Substitutions in an antibody against a bacterial TIR domain protein

The target is a Toll/interleukin-1 receptor domain-containing protein from a Verrucomicrobiota bacterium.

Target sequence: MKVYISHAWQDAALCSVLAKGLQGEGLQVWLPQYEIYPGDNWAEKVAQALNESAAMVLLLTPAALNSPNVQWELGFALGNIAYEHRVISVLVGSEEKVPLAGLPGVLRRLPFIRIAGAAEIEQAVQHICHSLAAAA

Starting antibody Fv, with heavy (HC) and light (LC) chains each numbered sequentially: VH: QVQLQQSGAELVRPGASVTLSCKASGYTFTTSDMHWVKQTPVHGLEWIGTIYPKKDVTAYNQKFKGKAILTAGKSSSTAYMELRSLTSEDSAVYYCTGTHDSLIYWGQGTLVTVSA VL: DVVMTQTPLSLPVSLGDQASISCRSSQSLVLKDGINALHWYLQKPGQSPNLLIYKASDRASGVPDRFSGSGSGTDFTLKISRVEAEDLGVYFCSQSMGADLTFGGGTKLEIK

Here is the predicted structure of the unmutated complex.
Amino acid sequence: MKVYISHAWQDAALCSVLAKGLQGEGLQVWLPQYEIYPGDNWAEKVAQALNESAAMVLLLTPAALNSPNVQWELGFALGNIAYEHRVISVLVGSEEKVPLAGLPGVLRRLPFIRIAGAAEIEQAVQHICHSLAAAA
Amino acid sequence: QVQLQQSGAELVRPGASVTLSCKASGYTFTTSDMHWVKQTPVHGLEWIGTIYPKKDVTAYNQKFKGKAILTAGKSSSTAYMELRSLTSEDSAVYYCTGTHDSLIYWGQGTLVTVSA
Amino acid sequence: DVVMTQTPLSLPVSLGDQASISCRSSQSLVLKDGINALHWYLQKPGQSPNLLIYKASDRASGVPDRFSGSGSGTDFTLKISRVEAEDLGVYFCSQSMGADLTFGGGTKLEIK
């Protein structure tokens, strides 16, 4: 079972910790920095990876709120009716910095988890695994 | 041969809007990102935003959200950028640019002059 | 966004001199197999940017071997071993990690 982690480049370290946790649970994780060569058609590679993934894990930090890659990936996911329920949101930081009201309405109605940072990554891993099991 | 042909120079008044175009040929337009870039002497090259025409998916530089609107005509292989509520700060050369077969292609640029 | 910082902003040279331009990114540009998404352009007056170096060190087709790129991760250098008149103009580094493009502020290579 494969998951795509949508994240800001500033959060690459946090994303790596999350990815390792998910891999420890037997999931395959798709990350652009491991799968894309410079000069590849980024848009088509990402689109294909999202379509092949069971879910997009949205790693939403203050940096991710303004990330062009996260904007693109979320626009792809929410523009596809079959995909919009395949988004699992992990909010990182306080409500003031990453407000739930800043998410599109459909995501606010779906399961999500808020964590303070890397120290709580295992809670996000368990939430993601439970969300994937419930969708099966 | 990949070509990106941009629309001609624009002289516009403050408060108006303008739409620039970029016609692509020599590759599959719908499945490749098209980027828009602003150039001024003060700020150099600034990325405005990107459109993926197949799905109309966009991403914008935060600085240009609300200023620029990217669209695409898939059948005409043409990308469009609307610039709204023009001010003198919007006077610049605007480029479209894209990648095909690991090569990067640029349009010739469109000069926009905002003059009272 | 990935911030690209270029130094110097202006580089006066005599023809035949060696020139060196630095580009630093706010985060690693390393992608698959350790390959860097860092590119160098030359823009001459009245022209669009022209690709010189891609993937940090690969010369684009038709680019003379007096141009070389080096570096990895966050620190990159463009060198011109012997500047010729055709090399004058503004040099930009850029990154292409994903949906966005960001550019260094430019380095004007000009005659002393």

All structures and binding effects here are computed, not measured.

Problem: Step 1 pairs HC T31S with LC D33K. HC T31 touches target E44 and hydrogen-bonds to target N41 through its backbone, while LC D33 hydrogen-bonds to target Y37. Would dropping this pair mean missing a better predicted binder?

Solution: No, predicted binding declines sharply, and the starting design remains the reference. No reliable complex emerges. Reversing the charge beside Y37 may be responsible, but neither substitution is tested alone.

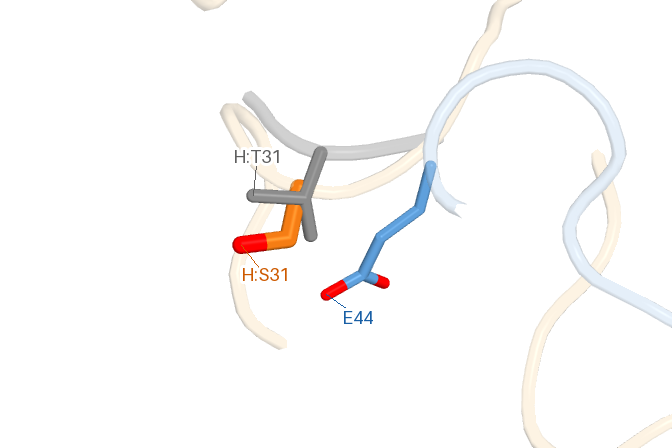
HC T31S near target E44, with the old side chain gray, the new one orange and target residues blue. The close-ups each come from a single predicted structure, whose polar contacts are dashed; some don't hold up in repeat predictions, and the text doesn't count them.

Problem: HC D33, in CDR-H1, grazes target W42, A43 and W72. Which is predicted to bind more tightly, HC D33V or the reference?

Solution: Neither, so the reference stands. Valine rests against both tryptophans, perhaps gaining only enough to offset losing a polar group.

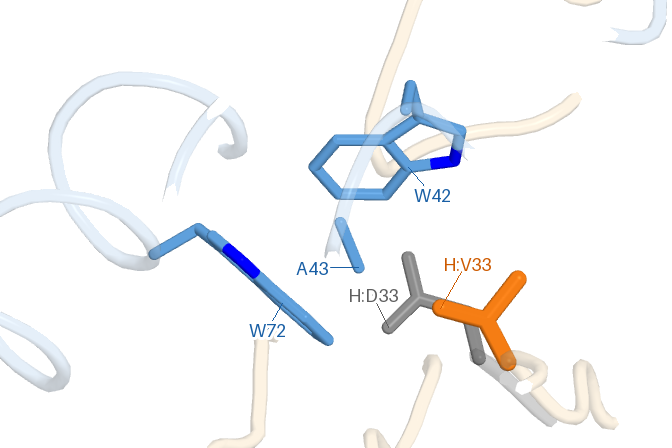
HC D33V with target W42, A43 and W72.

Problem: HC T58, in CDR-H2, brushes target Q71 and W72. Is HC T58V predicted to help or harm binding?

Solution: Neither, really, and it is set aside. The similarly sized valine only skims Q71. Elsewhere, HC S32 bonds to target N41 and HC Y52 reaches target A47, without evident benefit.

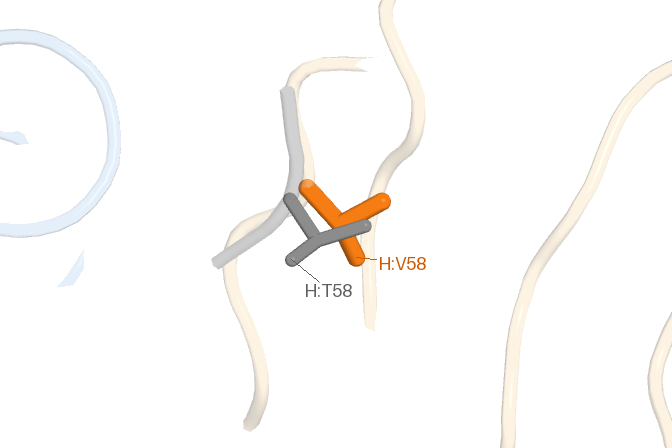
HC T58V, with no target residue close enough to draw.

Problem: HC Y52, in CDR-H2, lies against target A43, E44 and W72 and hydrogen-bonds to E44. Is the predicted effect of HC Y52L beneficial, detrimental or neutral?

Solution: Strongly detrimental. Leucine keeps A43 and W72 but loses E44. The site probably needs tyrosine's combination of a broad ring and a hydroxyl.

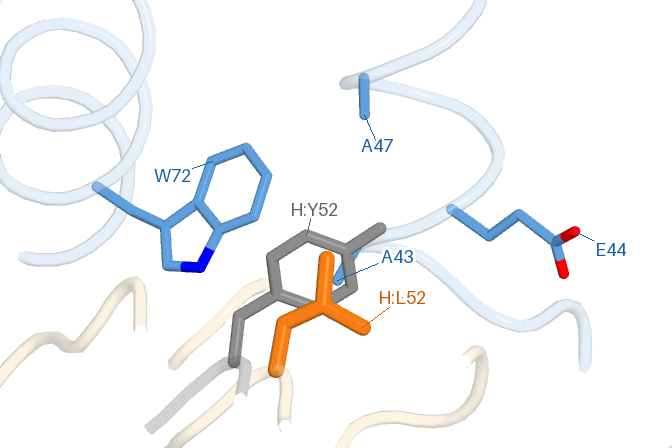
HC Y52L with target A43, E44, A47 and W72.

Problem: LC G98, in CDR-L3, lightly touches target W42 and N69. If I drop LC G98R, do I miss a better predicted binder?

Solution: No, predicted binding declines. Arginine forms a salt bridge with target E73, bonds to the target H7 backbone and meets target W9, P32, W42 and N69, while LC D100 loses target P68. Fitting it in may strain a loop suited to glycine.

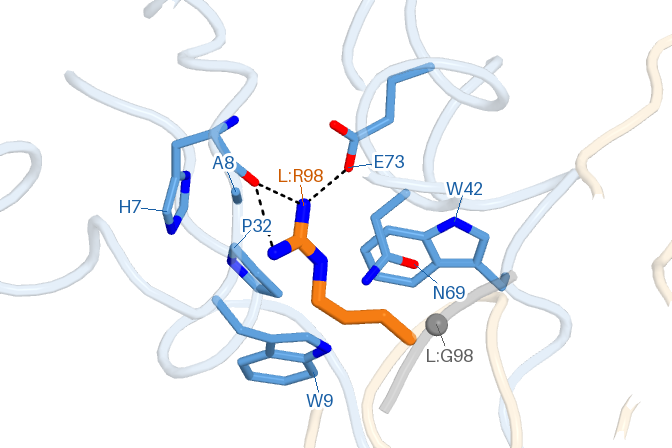
LC G98R with target H7, W9, P32, W42, N69 and E73.

Problem: LC N36, in CDR-L1, has only glancing contact with target P38. Does the prediction favor LC N36R or the reference?

Solution: The reference, by far. The variant yields no trustworthy complex. Contacts don't explain this, though asparagine may support the loop's shape.

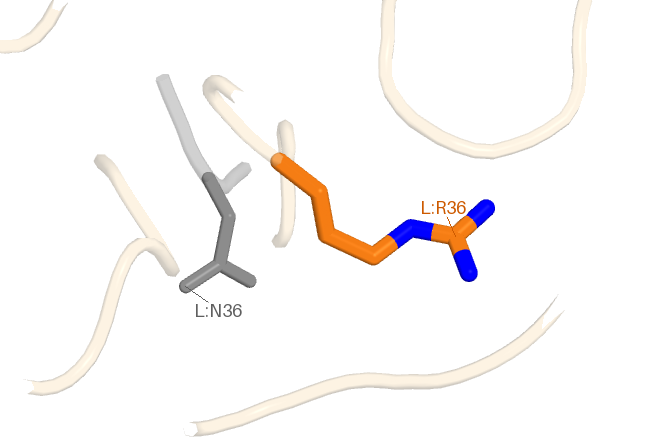
LC N36R, with no target residue within drawing range.

Problem: HC S102, in CDR-H3, sits against target G39. Does HC S102D help or harm predicted binding?

Solution: It harms it greatly, leaving the binding arrangement uncertain. A carboxylate may be unwelcome so near the target's backbone and acidic D40.

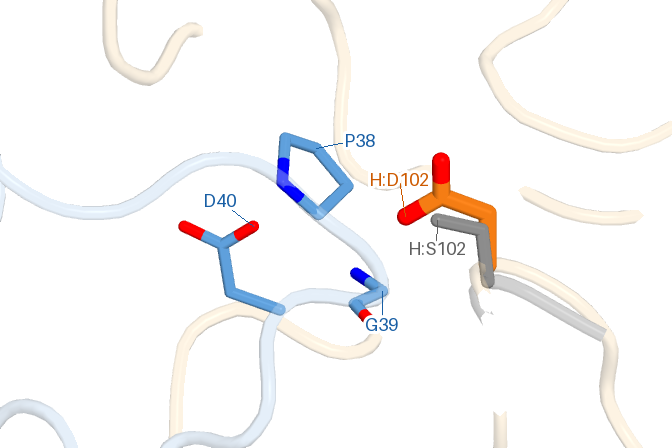
HC S102D with target P38, G39 and D40.

Problem: LC A37, in CDR-L1, touches target P38. Which label fits the prediction for LC A37F: beneficial, detrimental or neutral?

Solution: Strongly detrimental. The ring reaches target Y37 as well as P38, but LC L31 loses P38 and LC K32 loses its backbone bond to target I36. The extra bulk probably pries the loops apart.

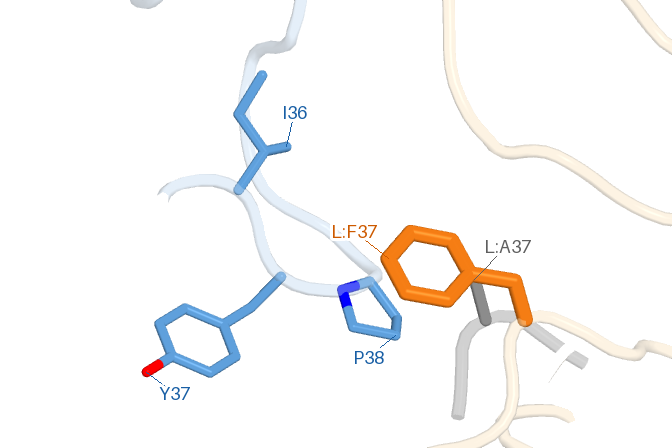
LC A37F with target I36, Y37 and P38.

Problem: The next step combines HC T58M and HC A59I. HC T58 skims target Q71 and W72, and HC A59 contacts target P68 and Q71. Would skipping the pair cost me a better predicted binder?

Solution: No, predicted binding falls steeply. Methionine grazes W72, isoleucine trades P68 for W72, and HC Y60 loses its backbone bond to Q71. Added bulk may displace this strand, though the blame cannot be divided.

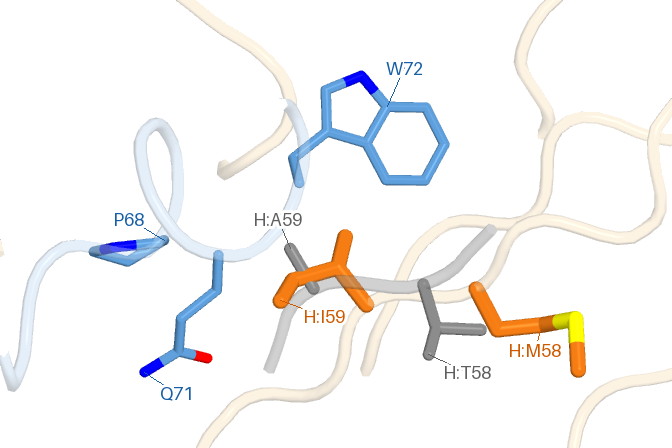
HC T58M and HC A59I with target P68, Q71 and W72.

Problem: HC K54, in CDR-H2, only just reaches target E44. Compare HC K54R with the reference: which is predicted to bind more tightly?

Solution: The variant, which becomes the reference. Arginine forms a salt bridge with E44, likely helped by its longer reach and forked tip. The other new contacts also appeared with HC T58V, without benefit, which points to the bridge as the cause.

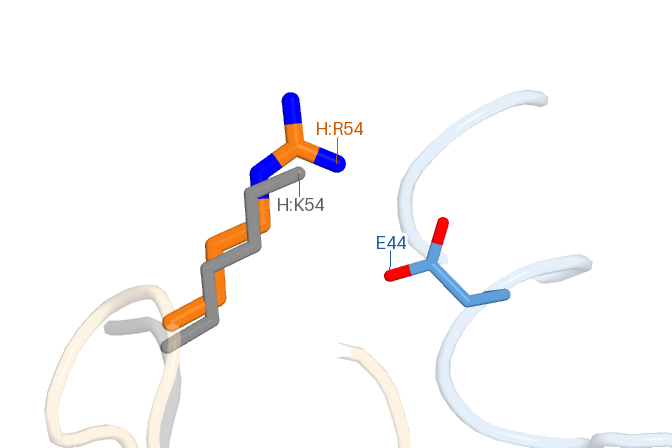
HC K54R with target E44.

Problem: HC T31K now comes with LC A99S. HC T31 still meets target N41 and E44. LC A99, in CDR-L3, touches target W42 and W72 and bonds through its backbone to target N69. Does the pair help or harm predicted binding?

Solution: It harms it. Lysine keeps the old contacts without forming a salt bridge, and serine adds hydrogen bonds to target P68 and N69. Burying a hydroxyl beside tryptophans may cost more than it returns, but either substitution could be responsible.

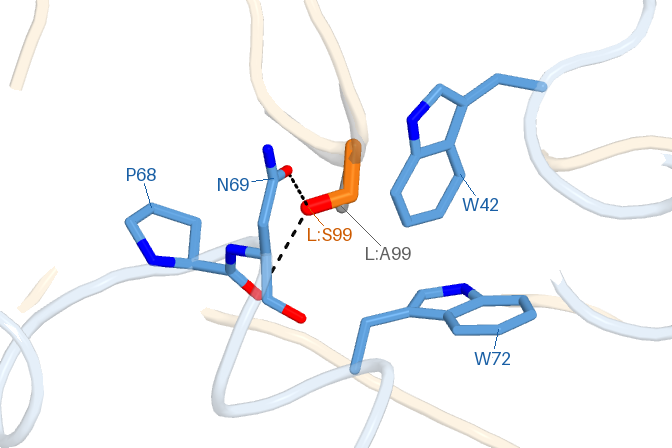
LC A99S with target W42, P68, N69 and W72.

Problem: Next come HC T31P and HC T99I. HC T31 contacts target N41 and E44, while HC T99, in CDR-H3, brushes target G39. Is the predicted effect beneficial, detrimental or neutral?

Solution: Beneficial, and both join the reference. Their own contacts hardly change, though HC R54 settles against E44 and LC A99 regains target P68. Proline may stiffen its loop, or isoleucine may improve internal packing, but neither can be credited alone.

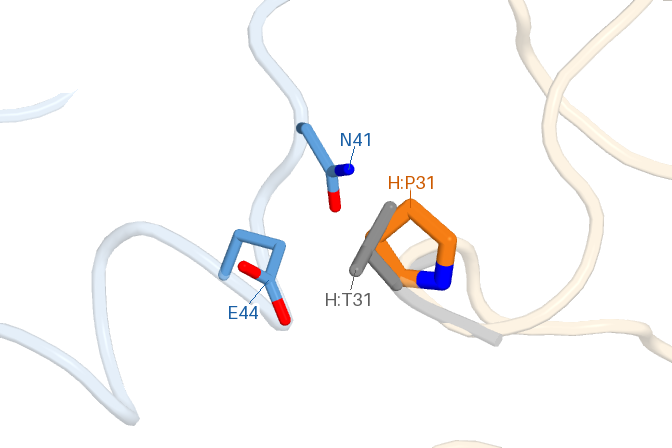
HC T31P with target N41 and E44.

Problem: HC K55, in CDR-H2, rests on target F76. I'm tempted to drop HC K55Y. Would I miss a better predicted binder?

Solution: No, predicted binding is much weaker. Tyrosine keeps F76 and reaches target A47, but HC Y52 loses A47. The rigid ring may crowd its neighbor where flexible lysine does not.

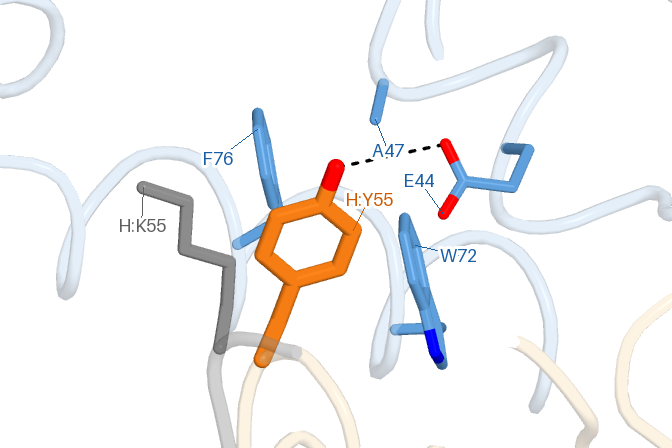
HC K55Y with target E44, A47, W72 and F76.

Problem: LC K55, in CDR-L2, lies against target P38. Which binds more tightly in the prediction, LC K55L or the reference?

Solution: The reference, by a wide margin. The variant has no dependable docking position. Lysine's reach or charge may matter, but the P38 contact alone does not explain the loss.

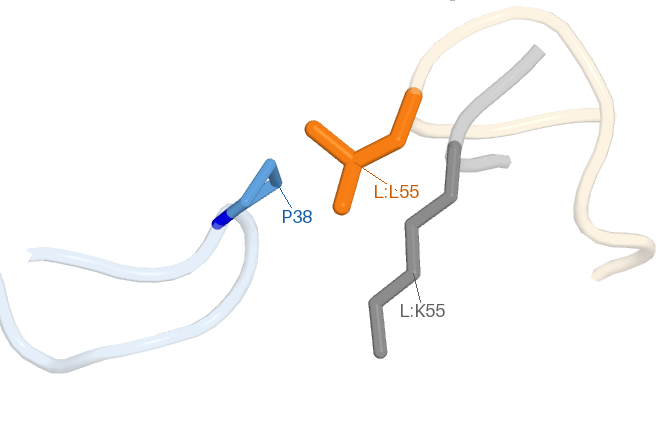
LC K55L laid onto the reference's pose, beside target P38.

Problem: This step makes LC M97F and LC A99F in CDR-L3. LC M97 touches target W9, and LC A99 meets target W42, P68, N69 and W72. Do they help or harm predicted binding?

Solution: They harm it badly. LC F97 adds a backbone bond to W9. LC F99 reaches target A43 and V46 but loses P68 and the backbone bond to N69. The rings may be too large, though their effects are not separated.

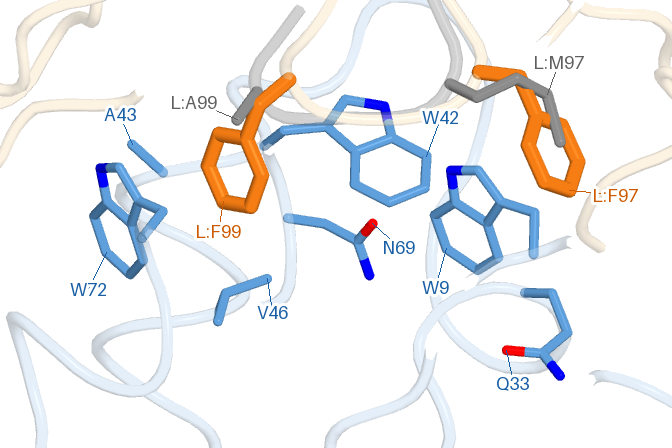
LC M97F and LC A99F with target W9, Q33, W42, A43, V46, N69 and W72.

Problem: LC I35, in CDR-L1, nestles against target Y37 and P38. Would you predict LC I35R to be beneficial, detrimental or neutral?

Solution: It comes out strongly detrimental. Arginine loses Y37, and HC S102 loses target G39, despite a new salt bridge between LC K32 and target E35. A compact hydrophobic side chain probably suits these rings better.

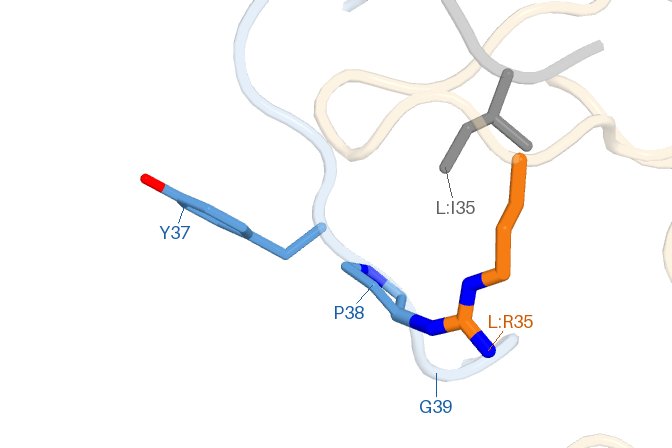
LC I35R with target Y37, P38 and G39.

Problem: HC T50, in CDR-H2, makes no lasting contact with the target. Would dropping HC T50I mean missing a better predicted binder?

Solution: Yes, predicted binding improves, so it joins the reference. Isoleucine lightly touches target W42 and W72. HC D33 trades its hydrogen bond to W72 for bonds to target N41 and the W42 backbone, while HC P31 and HC S32 lose theirs to N41. The benefit may come from this rearrangement.

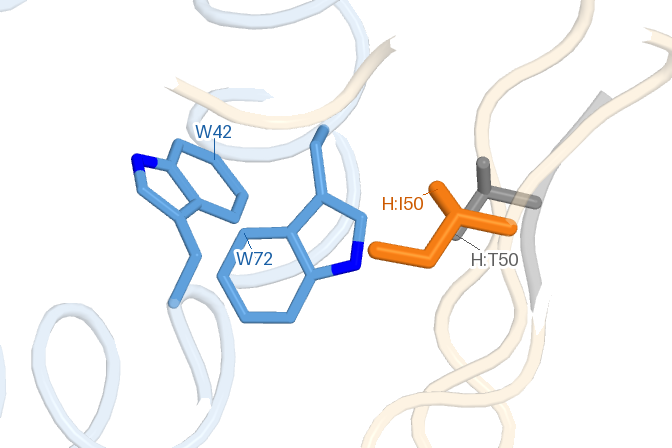
HC T50I with target W42 and W72.

The best design carries HC T31P, T50I, K54R and T99I. Its interface is confidently modelled, and it is predicted to bind far better than the starting design.

Final sequence: VH: QVQLQQSGAELVRPGASVTLSCKASGYTFTPSDMHWVKQTPVHGLEWIGIIYPRKDVTAYNQKFKGKAILTAGKSSSTAYMELRSLTSEDSAVYYCTGIHDSLIYWGQGTLVTVSA VL: DVVMTQTPLSLPVSLGDQASISCRSSQSLVLKDGINALHWYLQKPGQSPNLLIYKASDRASGVPDRFSGSGSGTDFTLKISRVEAEDLGVYFCSQSMGADLTFGGGTKLEIK

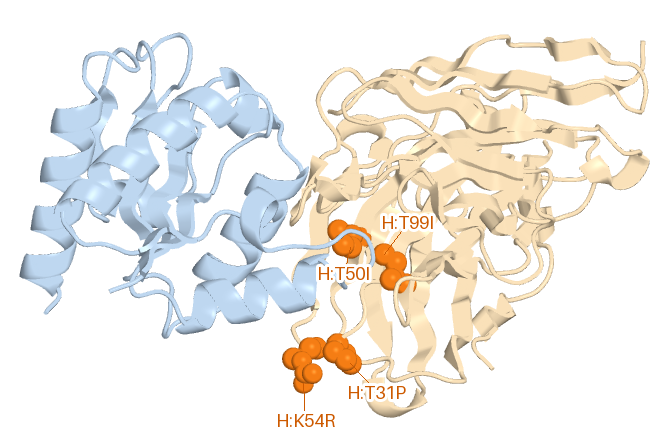
The final complex, with the target pale blue, the binder pale orange and the substituted side chains as orange spheres.

Around target Q33 to G39, the predictions favor a close, undisturbed fit: backbone bonds from LC K32, hydrophobic LC I35 and small LC A37, with LC N36, LC K55 and HC S102 retained. LC D33 supplies a hydrogen bond to target Y37.

At target E44, they favor a hydrogen bond from tyrosine at HC 52 and a salt bridge from arginine at HC 54. Near target W42 and W72, they favor isoleucine at HC 50. Proline at HC 31 and isoleucine at HC 99 are supported only as a pair.

The predictions also favor keeping LC G98, LC A99 and HC A59 small, alongside the backbone bonds to target N69 and Q71, although the alanines are changed only in pairs. They disfavor new aromatic bulk in snug sites and new charges beside target Y37 to G39. Extra contacts tend not to pay when they displace existing ones.